Biochemist: Which surface does this minibinder cover on its target, a PucR C-terminal helix-turn-helix domain-containing protein?

The target sequence is: MDSRVRLVRTSRTRPLLSADIRDTEDHLPELVLSADTDAFADLRTRTLAPLRALPVATARRLEETLRAWLLHQGRRDEVAAALFVHPQTVRYRMSQLRELFPDLASPHRVLELTLAVGLRVG

The 63-residue starting binder is: HLSPSEAKKRKNIAESIDFYQQMYDLYERRANEAEAAGDKEKTDFYRYFMEAFSLLIKIFEAQ

The two are predicted to dock like this:
Amino acid sequence: MDSRVRLVRTSRTRPLLSADIRDTEDHLPELVLSADTDAFADLRTRTLAPLRALPVATARRLEETLRAWLLHQGRRDEVAAALFVHPQTVRYRMSQLRELFPDLASPHRVLELTLAVGLRVG
Amino acid sequence: HLSPSEAKKRKNIAESIDFYQQMYDLYERRANEAEAAGDKEKTDFYRYFMEAFSLLIKIFEAQ
Repeated sequence: MDSRVRLVRTSRTRPLLSADIRDTEDHLPELVLSADTDAFADLRTRTLAPLRALPVATARRLEETLRAWLLHQGRRDEVAAALFVHPQTVRYRMSQLRELFPDLASPHRVLELTLAVGLRVG
Repeated sequence: HLSPSEAKKRKNIAESIDFYQQMYDLYERRANEAEAAGDKEKTDFYRYFMEAFSLLIKIFEAQ
């Protein structure tokens, strides 16, 4: 008579790259290679989905602004210099980005956005 | 002898690596600052970001 029933638990809140490094630490390079560039392209598509509702040129400008914002730690003058735009332009674009990505203050979401925006695609 | 399509892919890979290296360096500075401030939780979290960027660099270098 087998009466054992096991509840399956799934973790929904763990960051993509924090999943069980302690259990697979010796196999981390193999795990990384199995998560190829196609998997990261899919992550980018899902994570940046709010930009896809915009005209292509607008989406490109906002993505470039987000990329520079992450790199320069939100320092408006440094972002403006990197993009060759006026600091007020950066202010307006960041207002748009905060509406599109209301969870920008969340640390794990910042990691996902950084991974996604760093991936160059065709 | 790369085709235009192959040359673009290599450029995209190089730009991705460059971005992730810059982010690695940024989070290394943040981790060092947090450690100097005695904030272990932030130090550990920033080093986790560094690990993530290092792994991505390895993925793109394998292309």

Structural biologist: It covers a largely hydrophobic, mostly helical surface. The binder's first helix lies against target R67 to Q73 and T114 to G122, while its second reaches target V32, T37, F40, P107 and L111. All the structures and changes in binding here come from computation, not from measurement.

Biochemist: What does R30K do in the binder's first helix?

Structural biologist: R30 rests against target Q73 and hydrogen-bonds to it. With lysine, predicted affinity rises, making this the best design so far. K30 keeps both interactions, so the local contacts don't explain the gain.

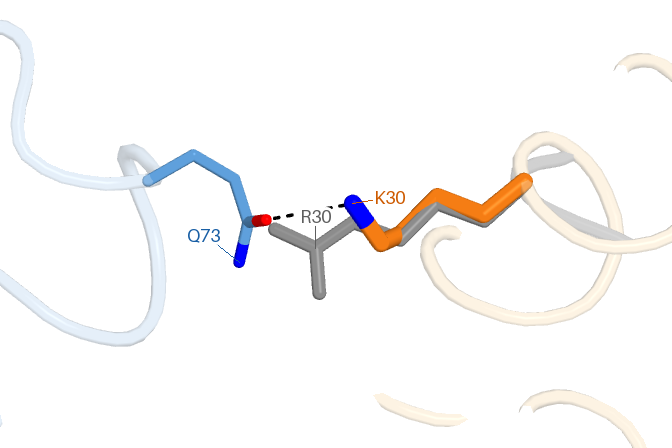
Binder R30K is shown beside target Q73, with the old side chain gray, the new one orange and target residues blue. These views use one predicted model apiece and draw its polar contacts as dashes; the discussion ignores those that don't recur across predictions.

Biochemist: Building on that, what about K30Y with L56W?

Structural biologist: K30 bonds to target Q73, and L56, in the second helix, touches target V32, F40 and L115. Predicted affinity falls sharply. The binder has no reliable placement, so I can only suggest that tryptophan is too bulky or tyrosine a poor partner for Q73.

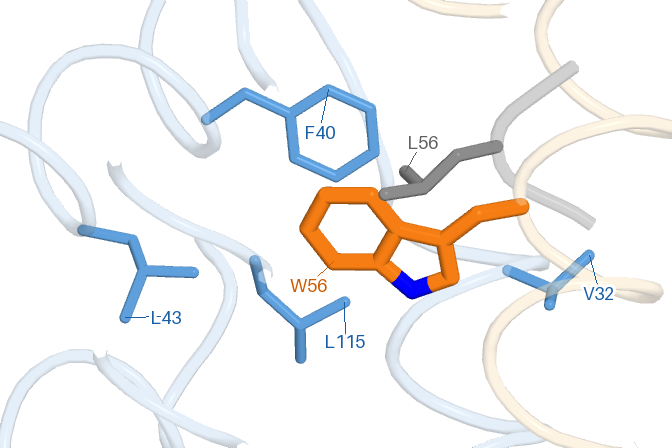
Binder L56W is shown with target V32, F40, L43 and L115.

Biochemist: And I13E with L56A?

Structural biologist: I13, in the first helix, has no stable target contact, while L56 meets that same hydrophobic patch. This design is predicted to bind much more tightly, and both replacements carry forward. E13 stays off the interface and A56 touches only F40, but binder A52 now reaches target L111, and binder I59 reaches target T37. A small side chain probably lets the helix settle closer.

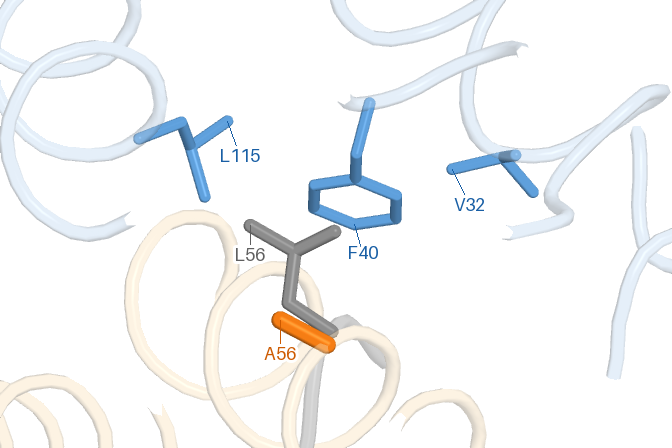
Binder L56A is shown with target V32, F40 and L115.

Biochemist: What happens with A56F?

Structural biologist: A56 touches target F40. The modelled interface deteriorates greatly. Phenylalanine reaches target F40, L43 and L115, but the binder shifts and its I59 loses target T37. The ring seems to wedge the helix out of position, despite touching more of the target itself.

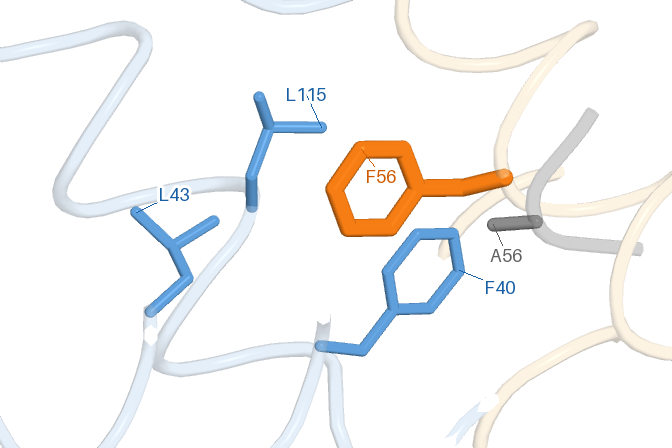
Binder A56F appears among target F40, L43 and L115.

Biochemist: How about Q22M together with F45Y?

Structural biologist: Q22, in the first helix, lies against target L71, and F45, in the second, against target P107. The pair is predicted to bind far more weakly, and no dependable arrangement of the complex emerges. Burying tyrosine's hydroxyl could be costly, but either replacement may be responsible.

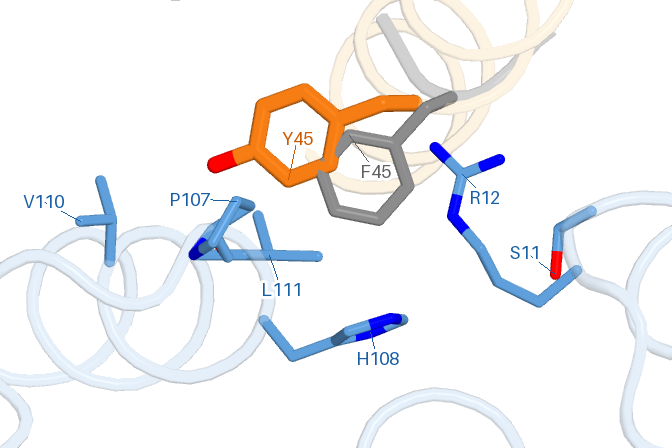
Binder F45Y is laid onto the earlier design's pose near target P107, H108, V110 and L111.

Biochemist: What do Y48A and F49K do?

Structural biologist: Both original rings sit in the second helix and contact target L111. Predicted affinity decreases. A48 makes no lasting contact, K49 only grazes target P107 and L111, and binder F45 loses P107. Together the replacements probably strip cover from a hydrophobic patch.

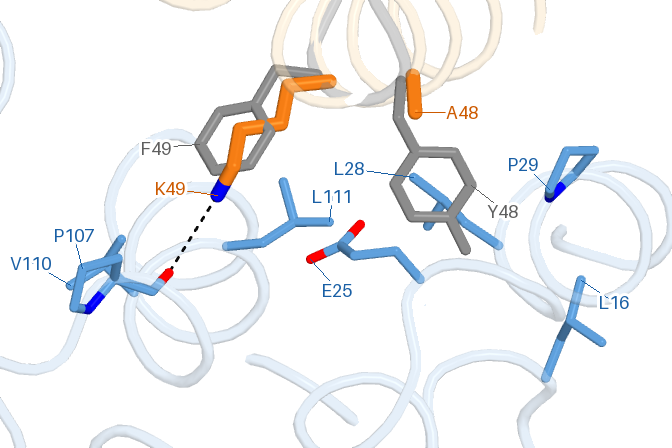
Binder Y48A and F49K are shown with target residues including P107 and L111.

Biochemist: And Q22Y alone?

Structural biologist: Q22 leans on target L71, and with tyrosine there, predicted affinity falls. The ring still meets L71 and finds no other partner, so its bulk apparently adds nothing useful.

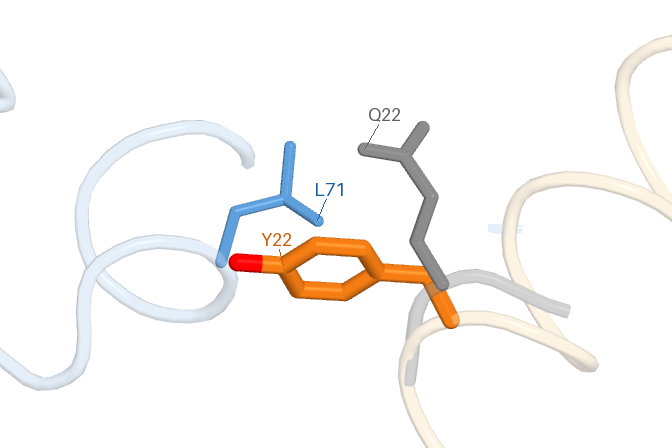
Binder Q22Y is drawn beside target L71.

Biochemist: What about Y20F with F45L?

Structural biologist: Y20, in the first helix, hydrogen-bonds to the backbone of target L115 and L119 and contacts L115 and G118. F45 touches target P107. Predicted affinity is essentially unchanged, and the pair is not kept. F20 loses the hydrogen bonds but adds target F40, L45 holds P107, and binder F49 gains P107 too. New packing may offset the lost bonds.

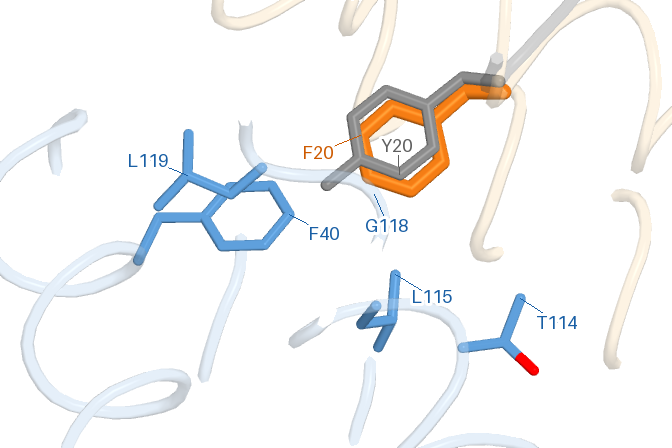
Binder Y20F is shown with target F40, L115, G118 and L119.

Biochemist: And F45L paired with E51K?

Structural biologist: F45 touches target P107, and E51, also in the second helix, touches target L7. The modelled interface improves, and this becomes the best design so far. Binder L45 and F49 both contact P107, while K51 has no steady partner. Leucine may leave room for F49, or the charge reversal may help; this design cannot separate the two.

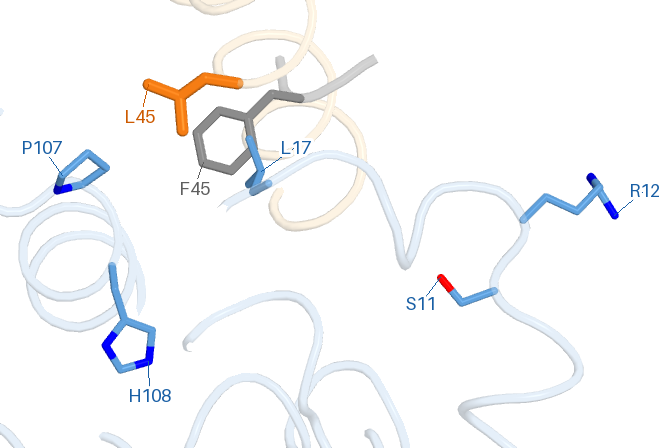
Binder F45L is shown with target S11, R12, L17, P107 and H108.

Biochemist: From there, what does A56L do?

Structural biologist: A56 still rests on target F40. Restoring leucine makes predicted affinity fall steeply. L56 contacts target L33 and F40, but binder A52 loses target L111, and binder I59 loses target A35 and D36. This isolates position 56 and supports the idea that a small residue lets its neighbours approach the target.

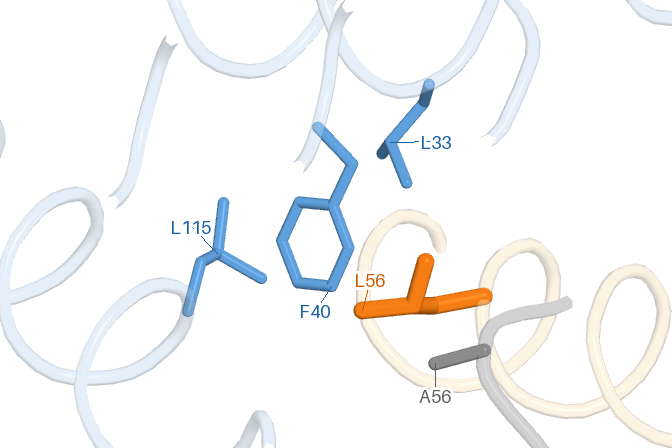
Binder A56L appears with target L33, F40 and L115.

Biochemist: What about Y27H in the first helix?

Structural biologist: Y27 only brushes target Q73 and V110. The design is predicted to bind more weakly. H27 has no stable contact, and binder K30 loses its hydrogen bond to Q73, so tyrosine may help position nearby side chains.

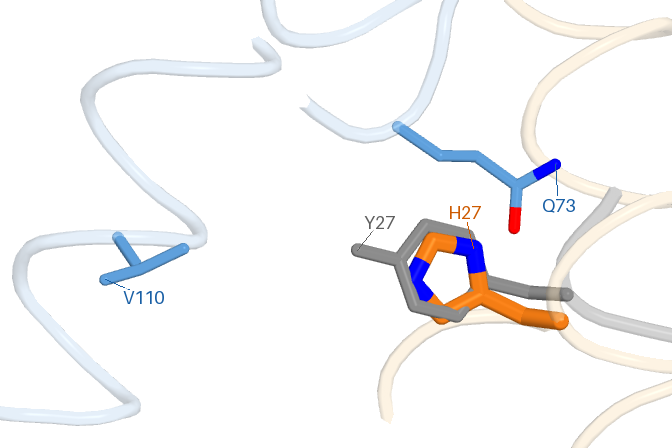
Binder Y27H is drawn near target Q73 and V110.

Biochemist: How does Y48L fare?

Structural biologist: Y48 lies on target L111. With leucine, the modelled interface deteriorates. L48 meets target T24, E25 and L28 instead, which apparently does not compensate for taking the ring off L111.

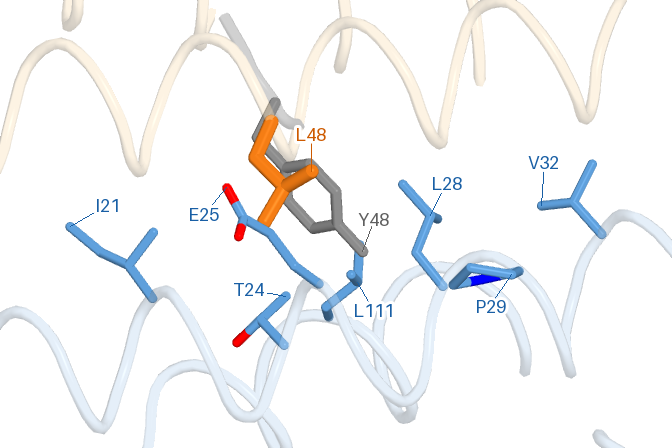
Binder Y48L is shown with target T24, E25, L28 and L111.

Biochemist: And S16Q with L55D?

Structural biologist: S16, in the first helix, hydrogen-bonds to the backbone of target G118 and R120. L55, in the second, touches target V32. Predicted affinity decreases. Q16 contacts target L119 and R120 but keeps only the R120 bond, and D55 meets target L33. The lost bond and a charge beside a hydrophobic residue are both plausible costs.

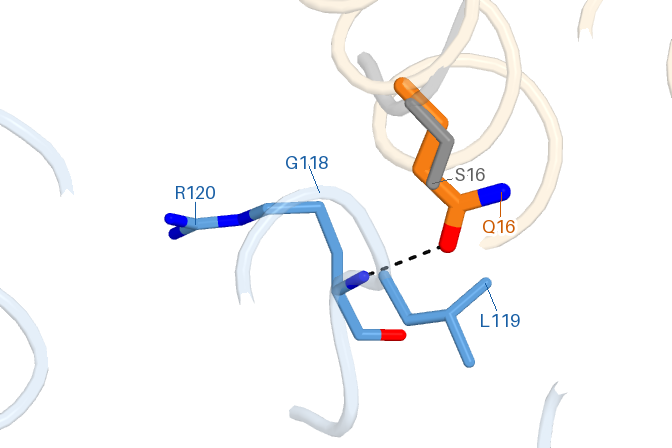
Binder S16Q is shown beside target G118, L119 and R120.

Biochemist: What comes of L26M with K51R?

Structural biologist: L26, in the first helix, touches target Q73, while K51 has no regular partner. Predicted affinity falls. M26 keeps Q73 and R51 reaches target L28, so the contacts offer no clear explanation.

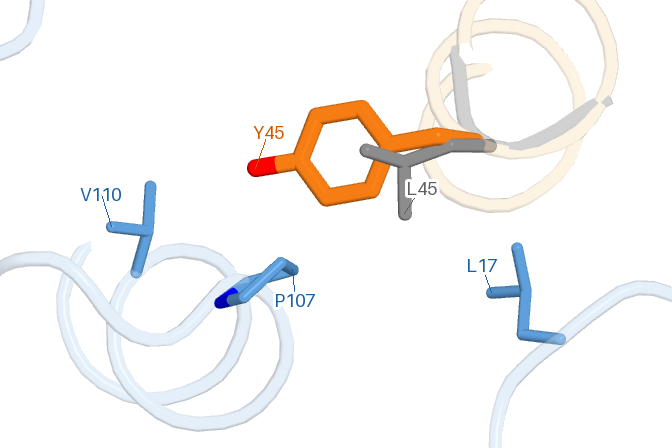
Binder L45Y is laid onto the earlier design's pose near target L17, P107 and V110.

Biochemist: And taking F19L with L45Y, against that same best design so far?

Structural biologist: F19, in the first helix, nestles among target R67, T114, V117 and G118, and L45 touches target P107. The design is predicted to bind much more weakly, with no trustworthy placement. Leucine may underfill the F19 site, and tyrosine at 45 again accompanies a large loss, though neither is isolated. The predicted loss exceeds that of L26M with K51R.

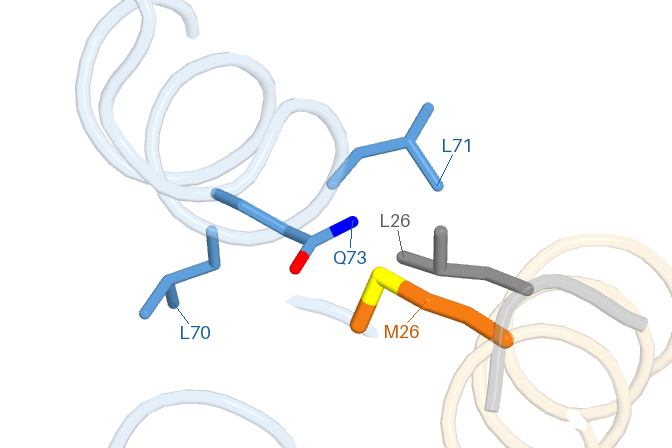
Binder L26M appears with target L70, L71 and Q73.

Biochemist: What about Q22R with I59L?

Structural biologist: Q22 contacts target L71, and I59, late in the second helix, contacts target A35, D36, T37 and F40. The modelled interface deteriorates. Both new residues keep those partners, though binder E15 loses its packing against target R120. Leucine's different branching or arginine's charge may fit less well.

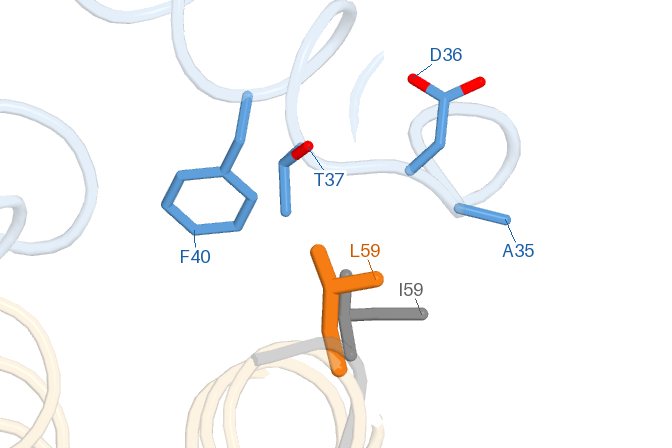
Binder I59L is shown with target A35, D36, T37 and F40.

Biochemist: What does M23F do?

Structural biologist: M23, in the first helix, touches target L71 and T114. Predicted affinity holds about level, so methionine stays. F23 adds target R67 and L70, but binder S16 loses its bond to target G118, and binder F19 loses T114. The gains and losses seem to cancel.

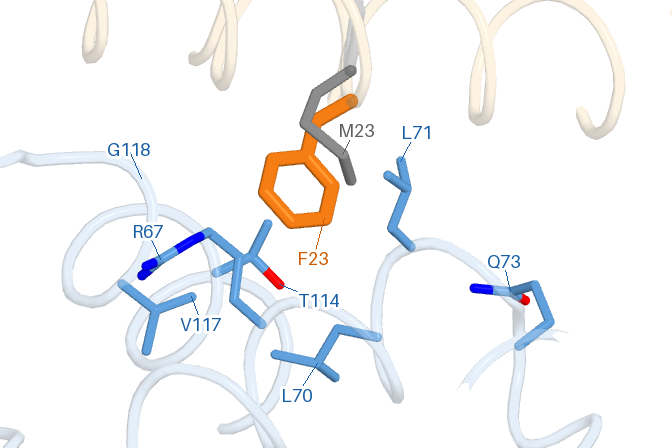
Binder M23F is drawn among target R67, L70, L71 and T114.

Biochemist: And M23Q with M50I?

Structural biologist: M23 spans target L71 and T114, while M50, in the second helix, has no steady target contact. Predicted affinity decreases greatly. Q23 retains only T114, I50 stays off the interface, and the binder shifts. A polar amide probably suits this site poorly, although isoleucine could also disturb the binder's own fold.

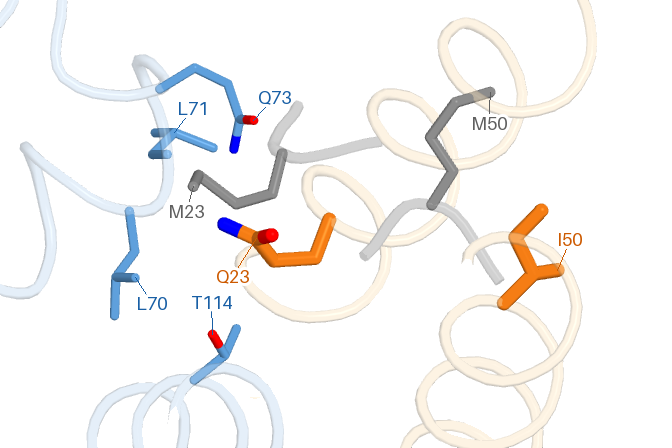
Binder M23Q and M50I are shown with target L70, L71, Q73 and T114.

Biochemist: How about Q22V with Y27M?

Structural biologist: Q22 rests on target L71, and Y27 skims target Q73 and V110. This pair is predicted to bind far more weakly. V22 keeps L71, and M27 has no lasting contact. Valine's low helix propensity and the missing ring may both matter, but the contacts don't account for so large a loss.

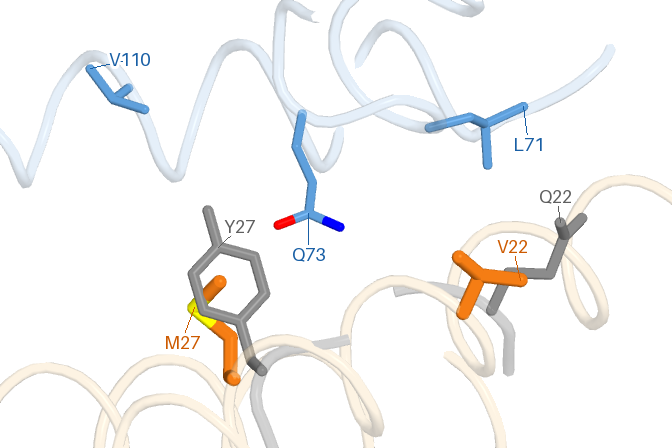
Binder Q22V and Y27M appear with target L71, Q73 and V110.

Biochemist: Which design is best overall?

Structural biologist: The one carrying I13E, R30K, F45L, E51K and L56A. It is predicted to bind much more tightly than the start, and its interface is modelled with confidence.

Its sequence is: HLSPSEAKKRKNEAESIDFYQQMYDLYERKANEAEAAGDKEKTDLYRYFMKAFSLAIKIFEAQ

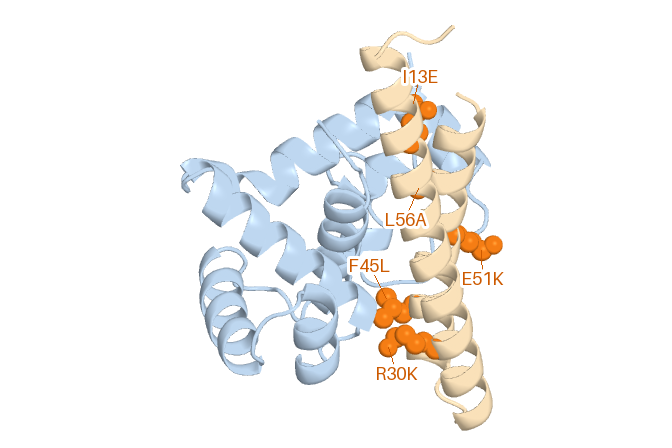
The whole final complex shows the target in pale blue and the binder in pale orange, with side chains that differ from the start as orange spheres.

Biochemist: So what does this target want from a binder?

Structural biologist: On the binder's first helix, the predictions favor F19 and a hydrophobic residue at 23, methionine or phenylalanine, near target T114. Binder S16 and Y20 bond to the target's backbone, although the Y20 hydroxyl may be dispensable, and binder E15 forms a salt bridge with target R120. Around target L71 and Q73, they favor binder Q22, Y27 and K30.

On the second helix, the clearest preference is a small residue, alanine, at 56, facing target F40. Binder Y48, F49 and F53 cover target L111, with L45 on target P107 and hydrophobic L55, I59 and F60 extending the interface.

The predictions argue against bulk at 56 and against removing the rings at 27 and 48. Less certainly, because these come only in paired replacements, they disfavor tyrosine at 45, a smaller residue at 19, a longer one at 16, and polar or charged residues at 23, 49 and 55.